# Side-chain replacements in a minibinder against NADH-quinone oxidoreductase subunit C

The target was bacterial NADH-quinone oxidoreductase subunit C.

Target sequence: MAENNRAVVKLKERFANALLDCTEYRGEVTVTVKKENILEVLKCLRDDLRYNFLTDVTAVDYLGQDPRFMVVYHLMSIPNKDRIRVKAPLTEADCSIDSATALWNSADWVEREAYDMFGIDFKNHPNLVRILMTDDWVGHPLRKDYPLQGPDREPYKGRLS

Starting binder sequence: MDEEVKLIMRVVIQRFRRKGEKFSEDELFRLVEVIVNDYLRLEGHPLFSEEHLRKLFREVLKELQ

The predicted pose of the binder on its target:
Amino acid sequence: MAENNRAVVKLKERFANALLDCTEYRGEVTVTVKKENILEVLKCLRDDLRYNFLTDVTAVDYLGQDPRFMVVYHLMSIPNKDRIRVKAPLTEADCSIDSATALWNSADWVEREAYDMFGIDFKNHPNLVRILMTDDWVGHPLRKDYPLQGPDREPYKGRLS
Amino acid sequence: MDEEVKLIMRVVIQRFRRKGEKFSEDELFRLVEVIVNDYLRLEGHPLFSEEHLRKLFREVLKELQ
Repeated sequence: MAENNRAVVKLKERFANALLDCTEYRGEVTVTVKKENILEVLKCLRDDLRYNFLTDVTAVDYLGQDPRFMVVYHLMSIPNKDRIRVKAPLTEADCSIDSATALWNSADWVEREAYDMFGIDFKNHPNLVRILMTDDWVGHPLRKDYPLQGPDREPYKGRLS
Repeated sequence: MDEEVKLIMRVVIQRFRRKGEKFSEDELFRLVEVIVNDYLRLEGHPLFSEEHLRKLFREVLKELQ
């Protein structure tokens, strides 16, 4: 099923070396790509295949695994009435990826949310600051090693400047 | 184009409500506006006035009650 999908066919043709995995579950296609290729893959999906609506950017923490984090891009093509998920694994040691604000202004808020919650550095984001937590908040609450009681009881002193 | 924009609005509103994020109606409108304008620009369509976008937004909010 996935091998016949219009996006999978195109991505295998253009980005074979970047494509780490391709799966389908209940009609929804998911591709996993190297983070270094994220913008060119997303641009191909947007421009060549008309996935013109970025609905969300989220992340998952696989604490105990390497790569530890997964960034997940949810795209929809309104003209073609289909959707795709694009995943990019990140190591804990290099928890960064190029910002999709190069392609959609709408990536701005959802990337700030993922930064705030997971500590993922979206490189070249125009204003990557916390949006759900206060600026002085210590840590990233959706990381699986985040303290259950939260950091507000003893602020992190190392964030001065 | 109104119907495509309303579809976008429905998806975005439901996404933010489903995650339990608390936005004022105006904050939610501003987030939706950015996303709609991305779509209109990508499709080569002139941007809608704020008045027209707010009309569509109110229609969608009523539909989702």

All structures and outcomes described here were computed from models of the binding interface, and none was measured.

1. The first mutant carried D38I, in the binder's second helix. D38 lay against target W104 and N105 and formed hydrogen bonds with the backbone and side chains of target N105 and S106. The mutant was predicted to bind far worse than the starting design, which was retained. It could not be placed reliably on the target. Isoleucine has no side-chain oxygens to accept hydrogen bonds, so the replacement probably removed a polar anchor.

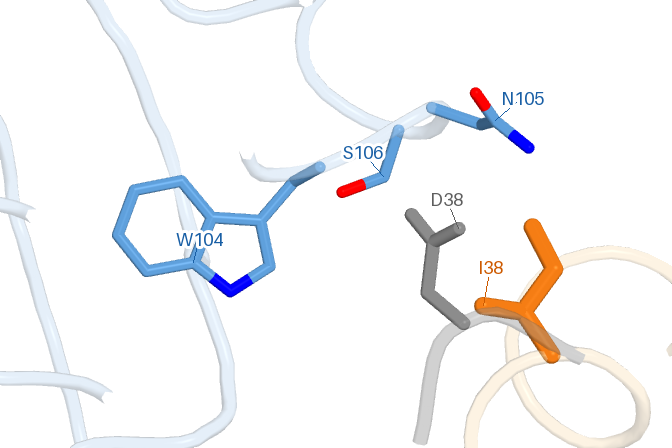
D38I is shown with target W104, N105 and S106, the old side chain in gray, the new one in orange and the target's residues in blue. Throughout, dashed lines are the polar contacts of just the one model drawn; the text follows the consensus of the predictions, so the two can differ.

2. D38G and R41W were made together in the second helix. D38 supplied the hydrogen bonds to target N105 and S106, whereas R41 only grazed N105. The pair came out far behind in the prediction and was dropped. No dependable bound arrangement emerged. Loss of the aspartate was the likeliest cause, given mutant 1, although glycine can also destabilize a helix and the tryptophan's effect was not separated.

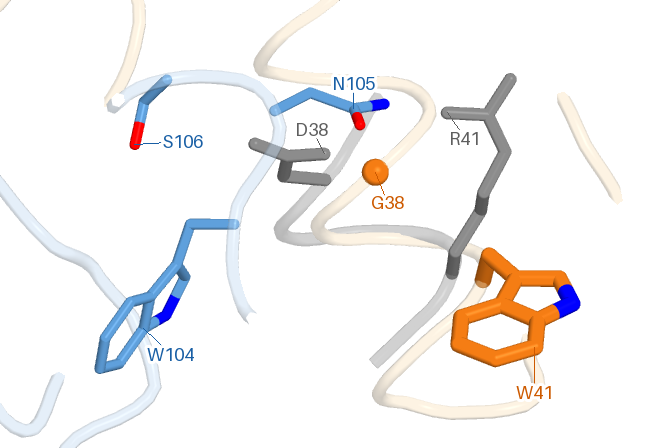
D38G and R41W are shown with target W104, N105 and S106.

3. V12E replaced a valine in the first helix that touched target F53. This mutant was predicted to bind better and became the best design so far. E12 contacted both F53 and T55 of the target. Elsewhere, binder R15 gained a hydrogen bond to the backbone of target T55, and binder E21 reached target L132. The longer glutamate may have suited this site because its methylene groups can lie along a surface while its charged tip stays in water.

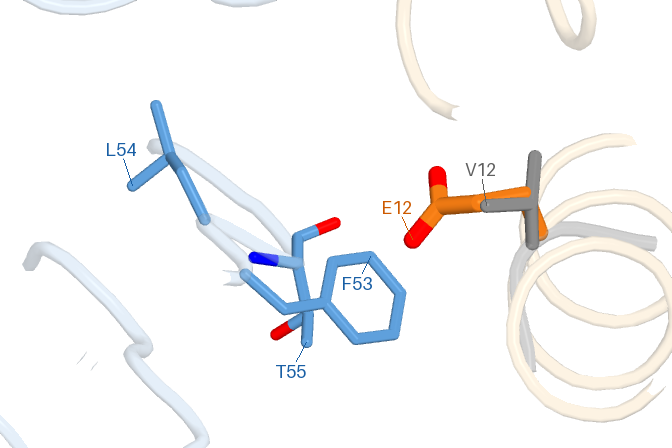
V12E is shown beside target F53, L54 and T55.

4. With E12 carried forward, F16H changed a first-helix phenylalanine that rested against target W109. The replacement was predicted to be neutral and was not kept. H16 made no lasting contact with the target. The contacts of binder E12 and the hydrogen bond from binder R15 to target T55 also disappeared, while binder F23 gained a contact with target L160. F16 therefore seemed dispensable, perhaps because other binder residues still covered W109.

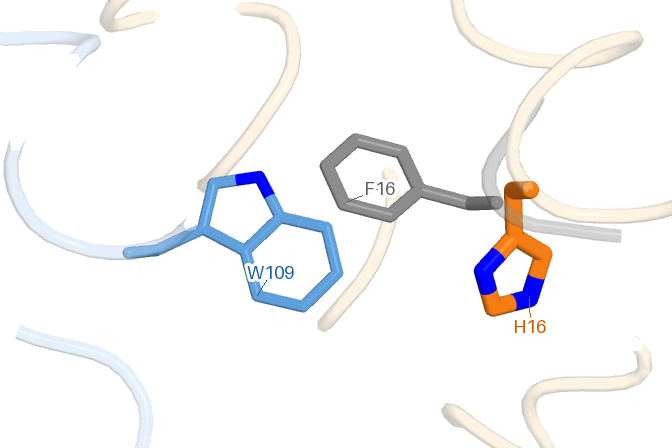
F16H is shown beside target W109.

5. E4F placed an aromatic ring near the start of the first helix, where the glutamate had touched target I78. The mutant was a far poorer predicted binder than the best design so far and was discarded. F4 still touched I78, but binder L7 no longer did. The rigid ring may have crowded its neighbor off the target, although so small a change in contacts did not fully explain so large an effect.

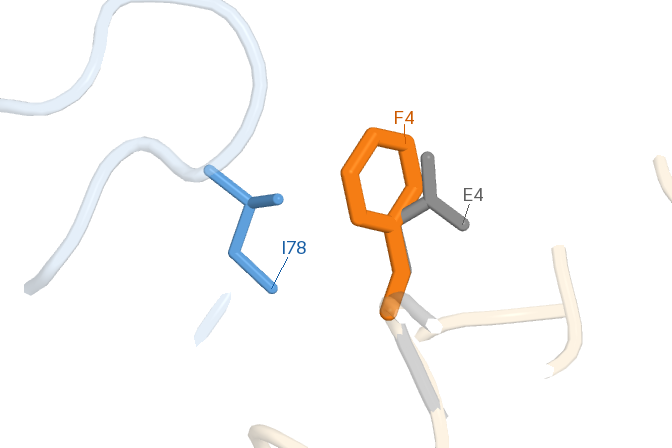
E4F is shown beside target I78.

6. E43K reversed a charge in the second helix. E43 formed a salt bridge with target R50 and a hydrogen bond with target N52. The replacement was predicted to be strongly deleterious, and the glutamate stayed. K43 made neither interaction and brought its positive charge close to R50. Exchanging an attraction for a repulsion, along with losing the hydrogen bond, probably accounted for the result.

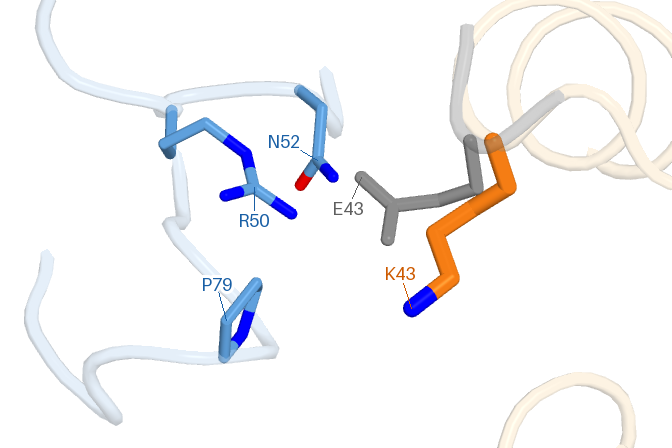
E43K is shown with target R50, N52 and P79.

7. V34T introduced a hydroxyl group at a second-helix position that contacted target N105 and S106. The mutant came out about level with the best design so far in the prediction and was not adopted. T34 touched the same residues, although binder D38 lost its hydrogen bond to the N105 side chain. Threonine and valine have nearly the same branched shape, which suggested that fit mattered more than polarity here.

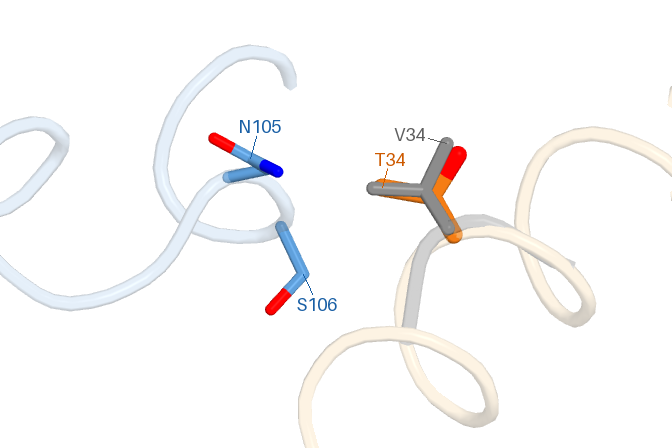
V34T is shown beside target N105 and S106.

8. E12N put a shorter, uncharged side chain in place of the first-helix glutamate that lay along target F53 and T55. This mutant was predicted to bind far worse, so E12 remained. N12 only brushed those residues, and binder L7 lost contact with target I78, while binder K19 gained one with target E113. Like the original valine, asparagine lacks glutamate's length and charge, and either property may have mattered.

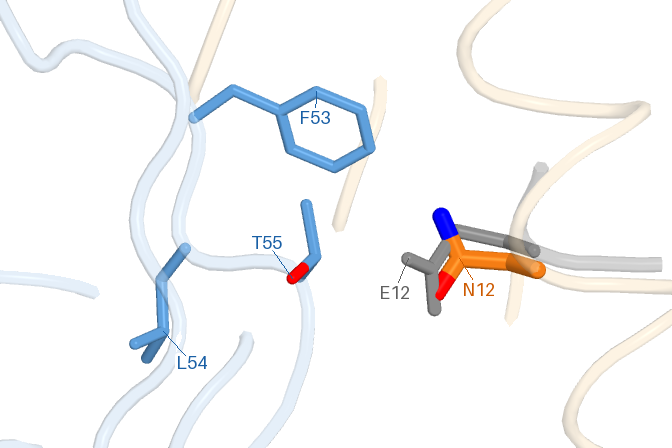
E12N is shown with target F53, L54 and T55.

9. V11W greatly enlarged a first-helix residue that contacted target F53. Predicted binding was essentially unchanged, and the valine was retained. W11 spread across target F53, T55, M76 and R83. There appeared to be room for a large ring, but the wider footprint brought no predicted advantage, for reasons the contacts did not reveal.

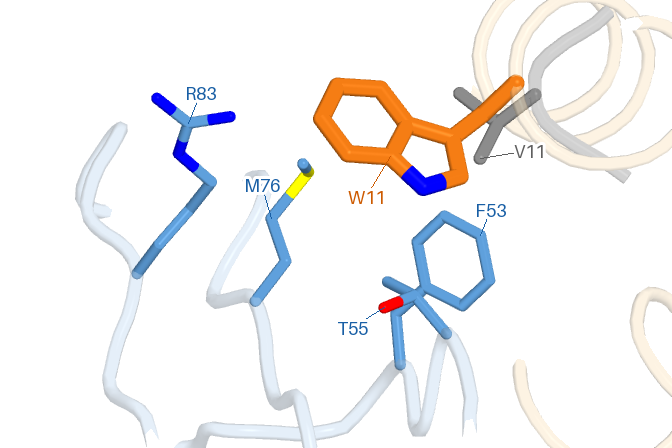
V11W is shown with target F53, T55, M76 and R83.

10. E4I and I35W altered both helices at once. E4, in the first, touched target I78, and I35, in the second, touched target F53 and S106. The mutant came out ahead in the prediction and became the best design so far. I4 stayed against I78. W35 kept the old contacts, reached target V110 and donated a hydrogen bond to the backbone of target L54, while binder D38 lost its bond to the side chain of target N105. A nonpolar partner for I78, more compact than phenylalanine, may have helped, as may fuller packing at position 35. Neither replacement was made alone, so neither could be given the credit.

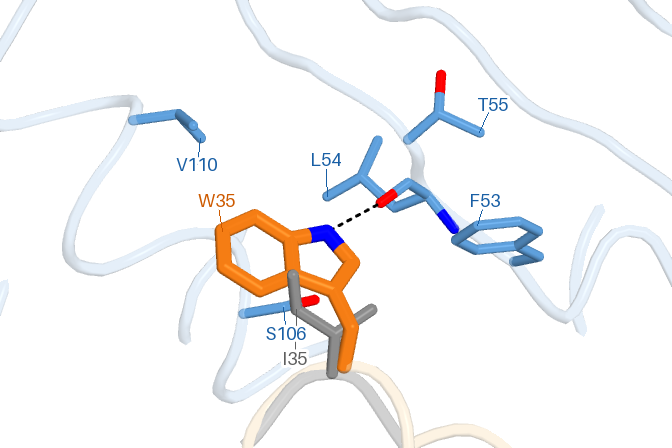
I35W is shown with target F53, L54, T55, S106 and V110.

11. In the design now carrying I4, E12 and W35, L7V and I8G shortened adjacent side chains of the first helix. L7 touched target I78, and I8 touched both F53 and I78. The mutant was a poorer predicted binder and was set aside. V7 still reached I78, but G8 made hardly any contact, although binder D38 regained its bond to the side chain of target N105. Glycine probably left a gap over the hydrophobic surface and may have loosened the helix; a contribution from L7V could not be excluded.

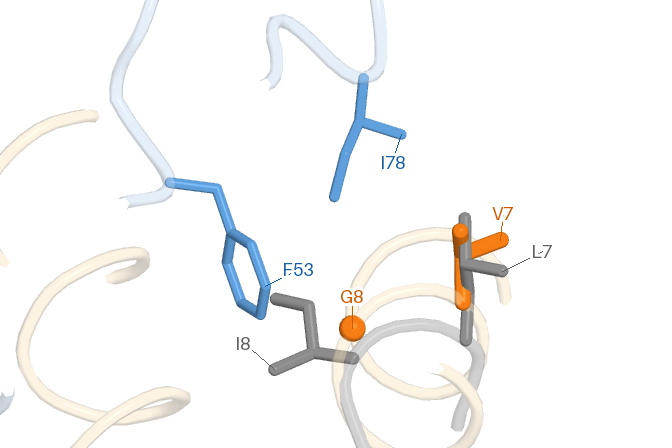
I8G and L7V are shown with target F53 and I78.

12. F23I changed a residue in the loop between the binder's helices, where the phenylalanine leaned on target W109. The replacement was predicted to be neutral and was not carried forward. I23 had no persistent target contact, and binder R15 lost its hydrogen bond to the backbone of target T55. As in mutant 4, neither that bond nor an individual ring against W109 appeared essential.

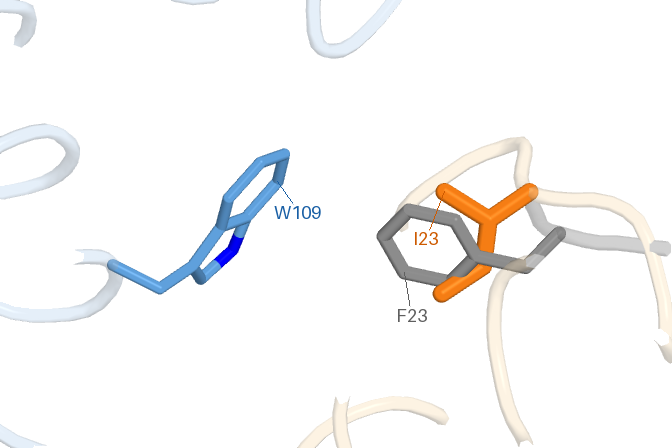
F23I is shown beside target W109.

13. R41L and E43N removed opposite charges from the second helix. R41 sat near the similarly charged target R46, while E43 paired with target R50 and hydrogen-bonded to target N52. The mutant was predicted to bind worse and was not kept. L41 made no consistent contact, and N43 preserved the hydrogen bond but not the salt bridge. Together with E43K, this suggested that the negative charge at position 43 was valuable, and that any relief of repulsion at position 41 did not make up for it.

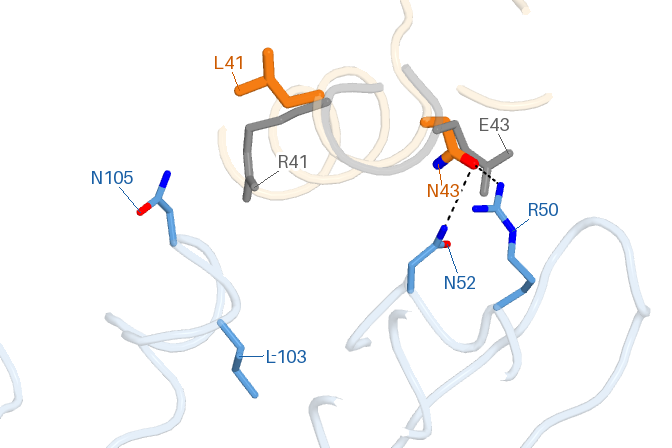
E43N and R41L are shown with target R50, N52, L103 and N105.

14. F16L in the first helix was combined with D38N in the second. F16 contacted target W109, while D38 lay against target W104 and hydrogen-bonded to N105 and S106. The combination was predicted to be strongly deleterious and was rejected. The modelled complex was too uncertain for contacts to be assigned. Because position 16 had tolerated histidine, D38N was the more likely cause. Asparagine is close to aspartate in size, but it is uncharged and swaps an acceptor oxygen for a donor group, a poor match for backbone NH groups.

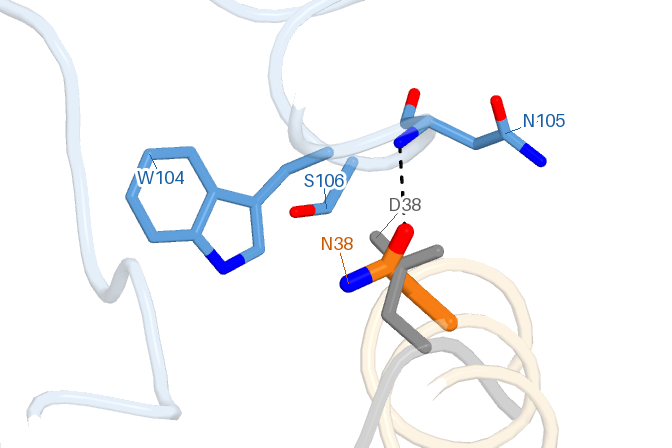
D38N is shown with target W104, N105 and S106.

15. I8V was paired with H45N. I8, in the first helix, contacted target F53 and I78, whereas H45, in the loop after the second helix, had no regular partner on the target. The mutant was predicted to bind about as well as the best design so far, which stayed in place. V8 held on to F53 but lost I78, N45 remained unengaged, and binder D38 recovered its bond to the side chain of target N105. Set beside mutant 11, this suggested that position 8 could be trimmed provided it still covered F53.

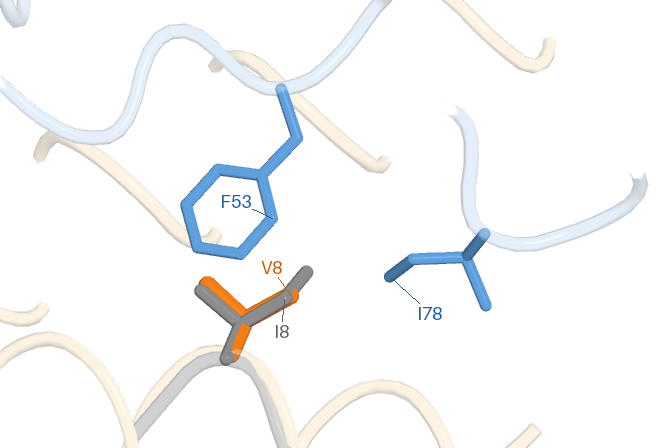
I8V is shown beside target F53 and I78.

16. E12A and E21Y replaced two glutamates. E12, in the first helix, contacted target F53 and T55; E21, in the connecting loop, hydrogen-bonded to target W109 but lay near the negative charge of target E113. The mutant came out behind in the prediction and was dropped. Y21 touched target W109, E113 and L132 and hydrogen-bonded to E113, but A12 lost touch with the target. Binder L7 also lost target I78, binder R15 its bond to target T55, and binder K19 its salt bridge with target D56. These losses along the first helix probably outweighed whatever the tyrosine added.

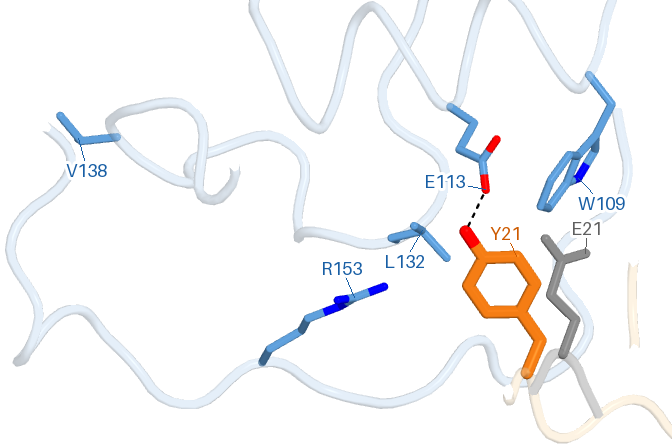
E21Y is shown with target W109, E113, L132, V138 and R153.

17. W35F put a smaller ring at the second-helix position where tryptophan contacted target F53, S106 and V110 and hydrogen-bonded to the backbone of target L54. The mutant came out about even in the prediction, and W35 was retained. F35 touched only S106, while binder L42 gained a contact with target W104. Tryptophan's hydrogen bond and extra reach thus seemed unnecessary, a reason for caution in using them to explain mutant 10.

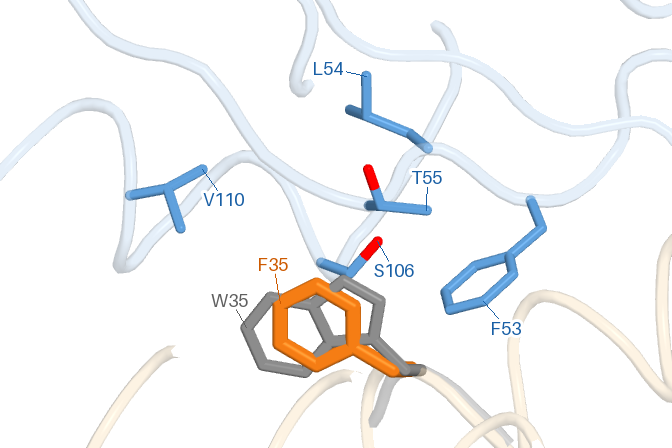
W35F is shown with target F53, L54, T55, S106 and V110.

18. E12A and R17A placed two alanines in the first helix. E12 lay along target F53 and T55, while R17 had no stable target contact. The mutant was predicted to bind worse and was not adopted. Neither alanine engaged the target. Binder R15 and W35 lost their hydrogen bonds to the target backbone, and binder K19 lost its salt bridge with target D56, although W35 gained a contact with T55. E12A was the likelier cause, since it also occurred in mutant 16 and E12N alone had been deleterious in the prediction.

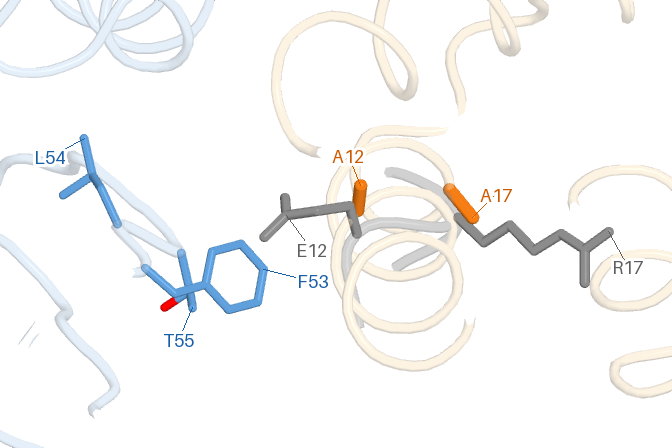
E12A and R17A are shown with target F53, L54 and T55.

The best design overall was mutant 10, which differed from the start by E4I, V12E and I35W. It was predicted to bind far better than the starting design, and its interface was modelled with confidence.

Final binder sequence: MDEIVKLIMRVEIQRFRRKGEKFSEDELFRLVEVWVNDYLRLEGHPLFSEEHLRKLFREVLKELQ

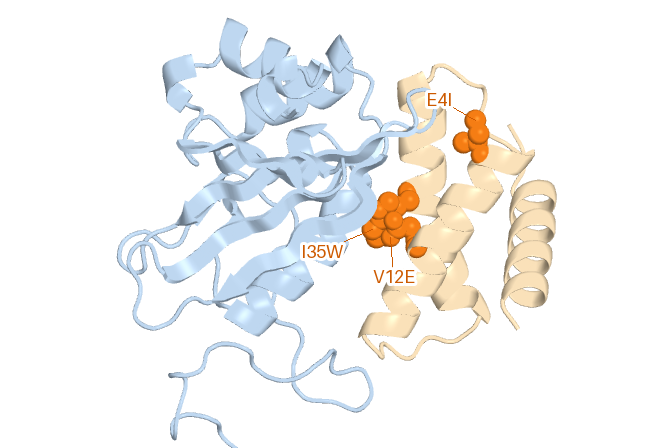
The whole final complex is shown with the target in pale blue, the binder in pale orange and the side chains that differ from the start as orange spheres.

Against this target, the predictions favored acidic side chains at three binder positions. Aspartate at 38 hydrogen-bonded to target N105 and S106, and every mutant lacking it fell far behind. Glutamate at 43 paired with target R50 and bonded to N52. Glutamate at 12 lay along target F53 and T55 and was preferred to every shorter side chain tried.

Around these, the favored design covered target F53 and I78 with aliphatic side chains at binder positions 4, 7, 8 and 11, and set an aromatic ring at 35 beside target S106, where tryptophan and phenylalanine served about equally. Binder R15 and K19 formed salt bridges with target D56, although neither was varied. Binder positions 11, 16, 23 and 34 each tolerated a replacement without predicted gain.

The predictions argued against losing the carboxylate at 12, 38 or 43, even to an amide, and against lysine at 43, phenylalanine at 4 and probably glycine at 8. They did not reliably reward a larger side chain merely for touching more of the target.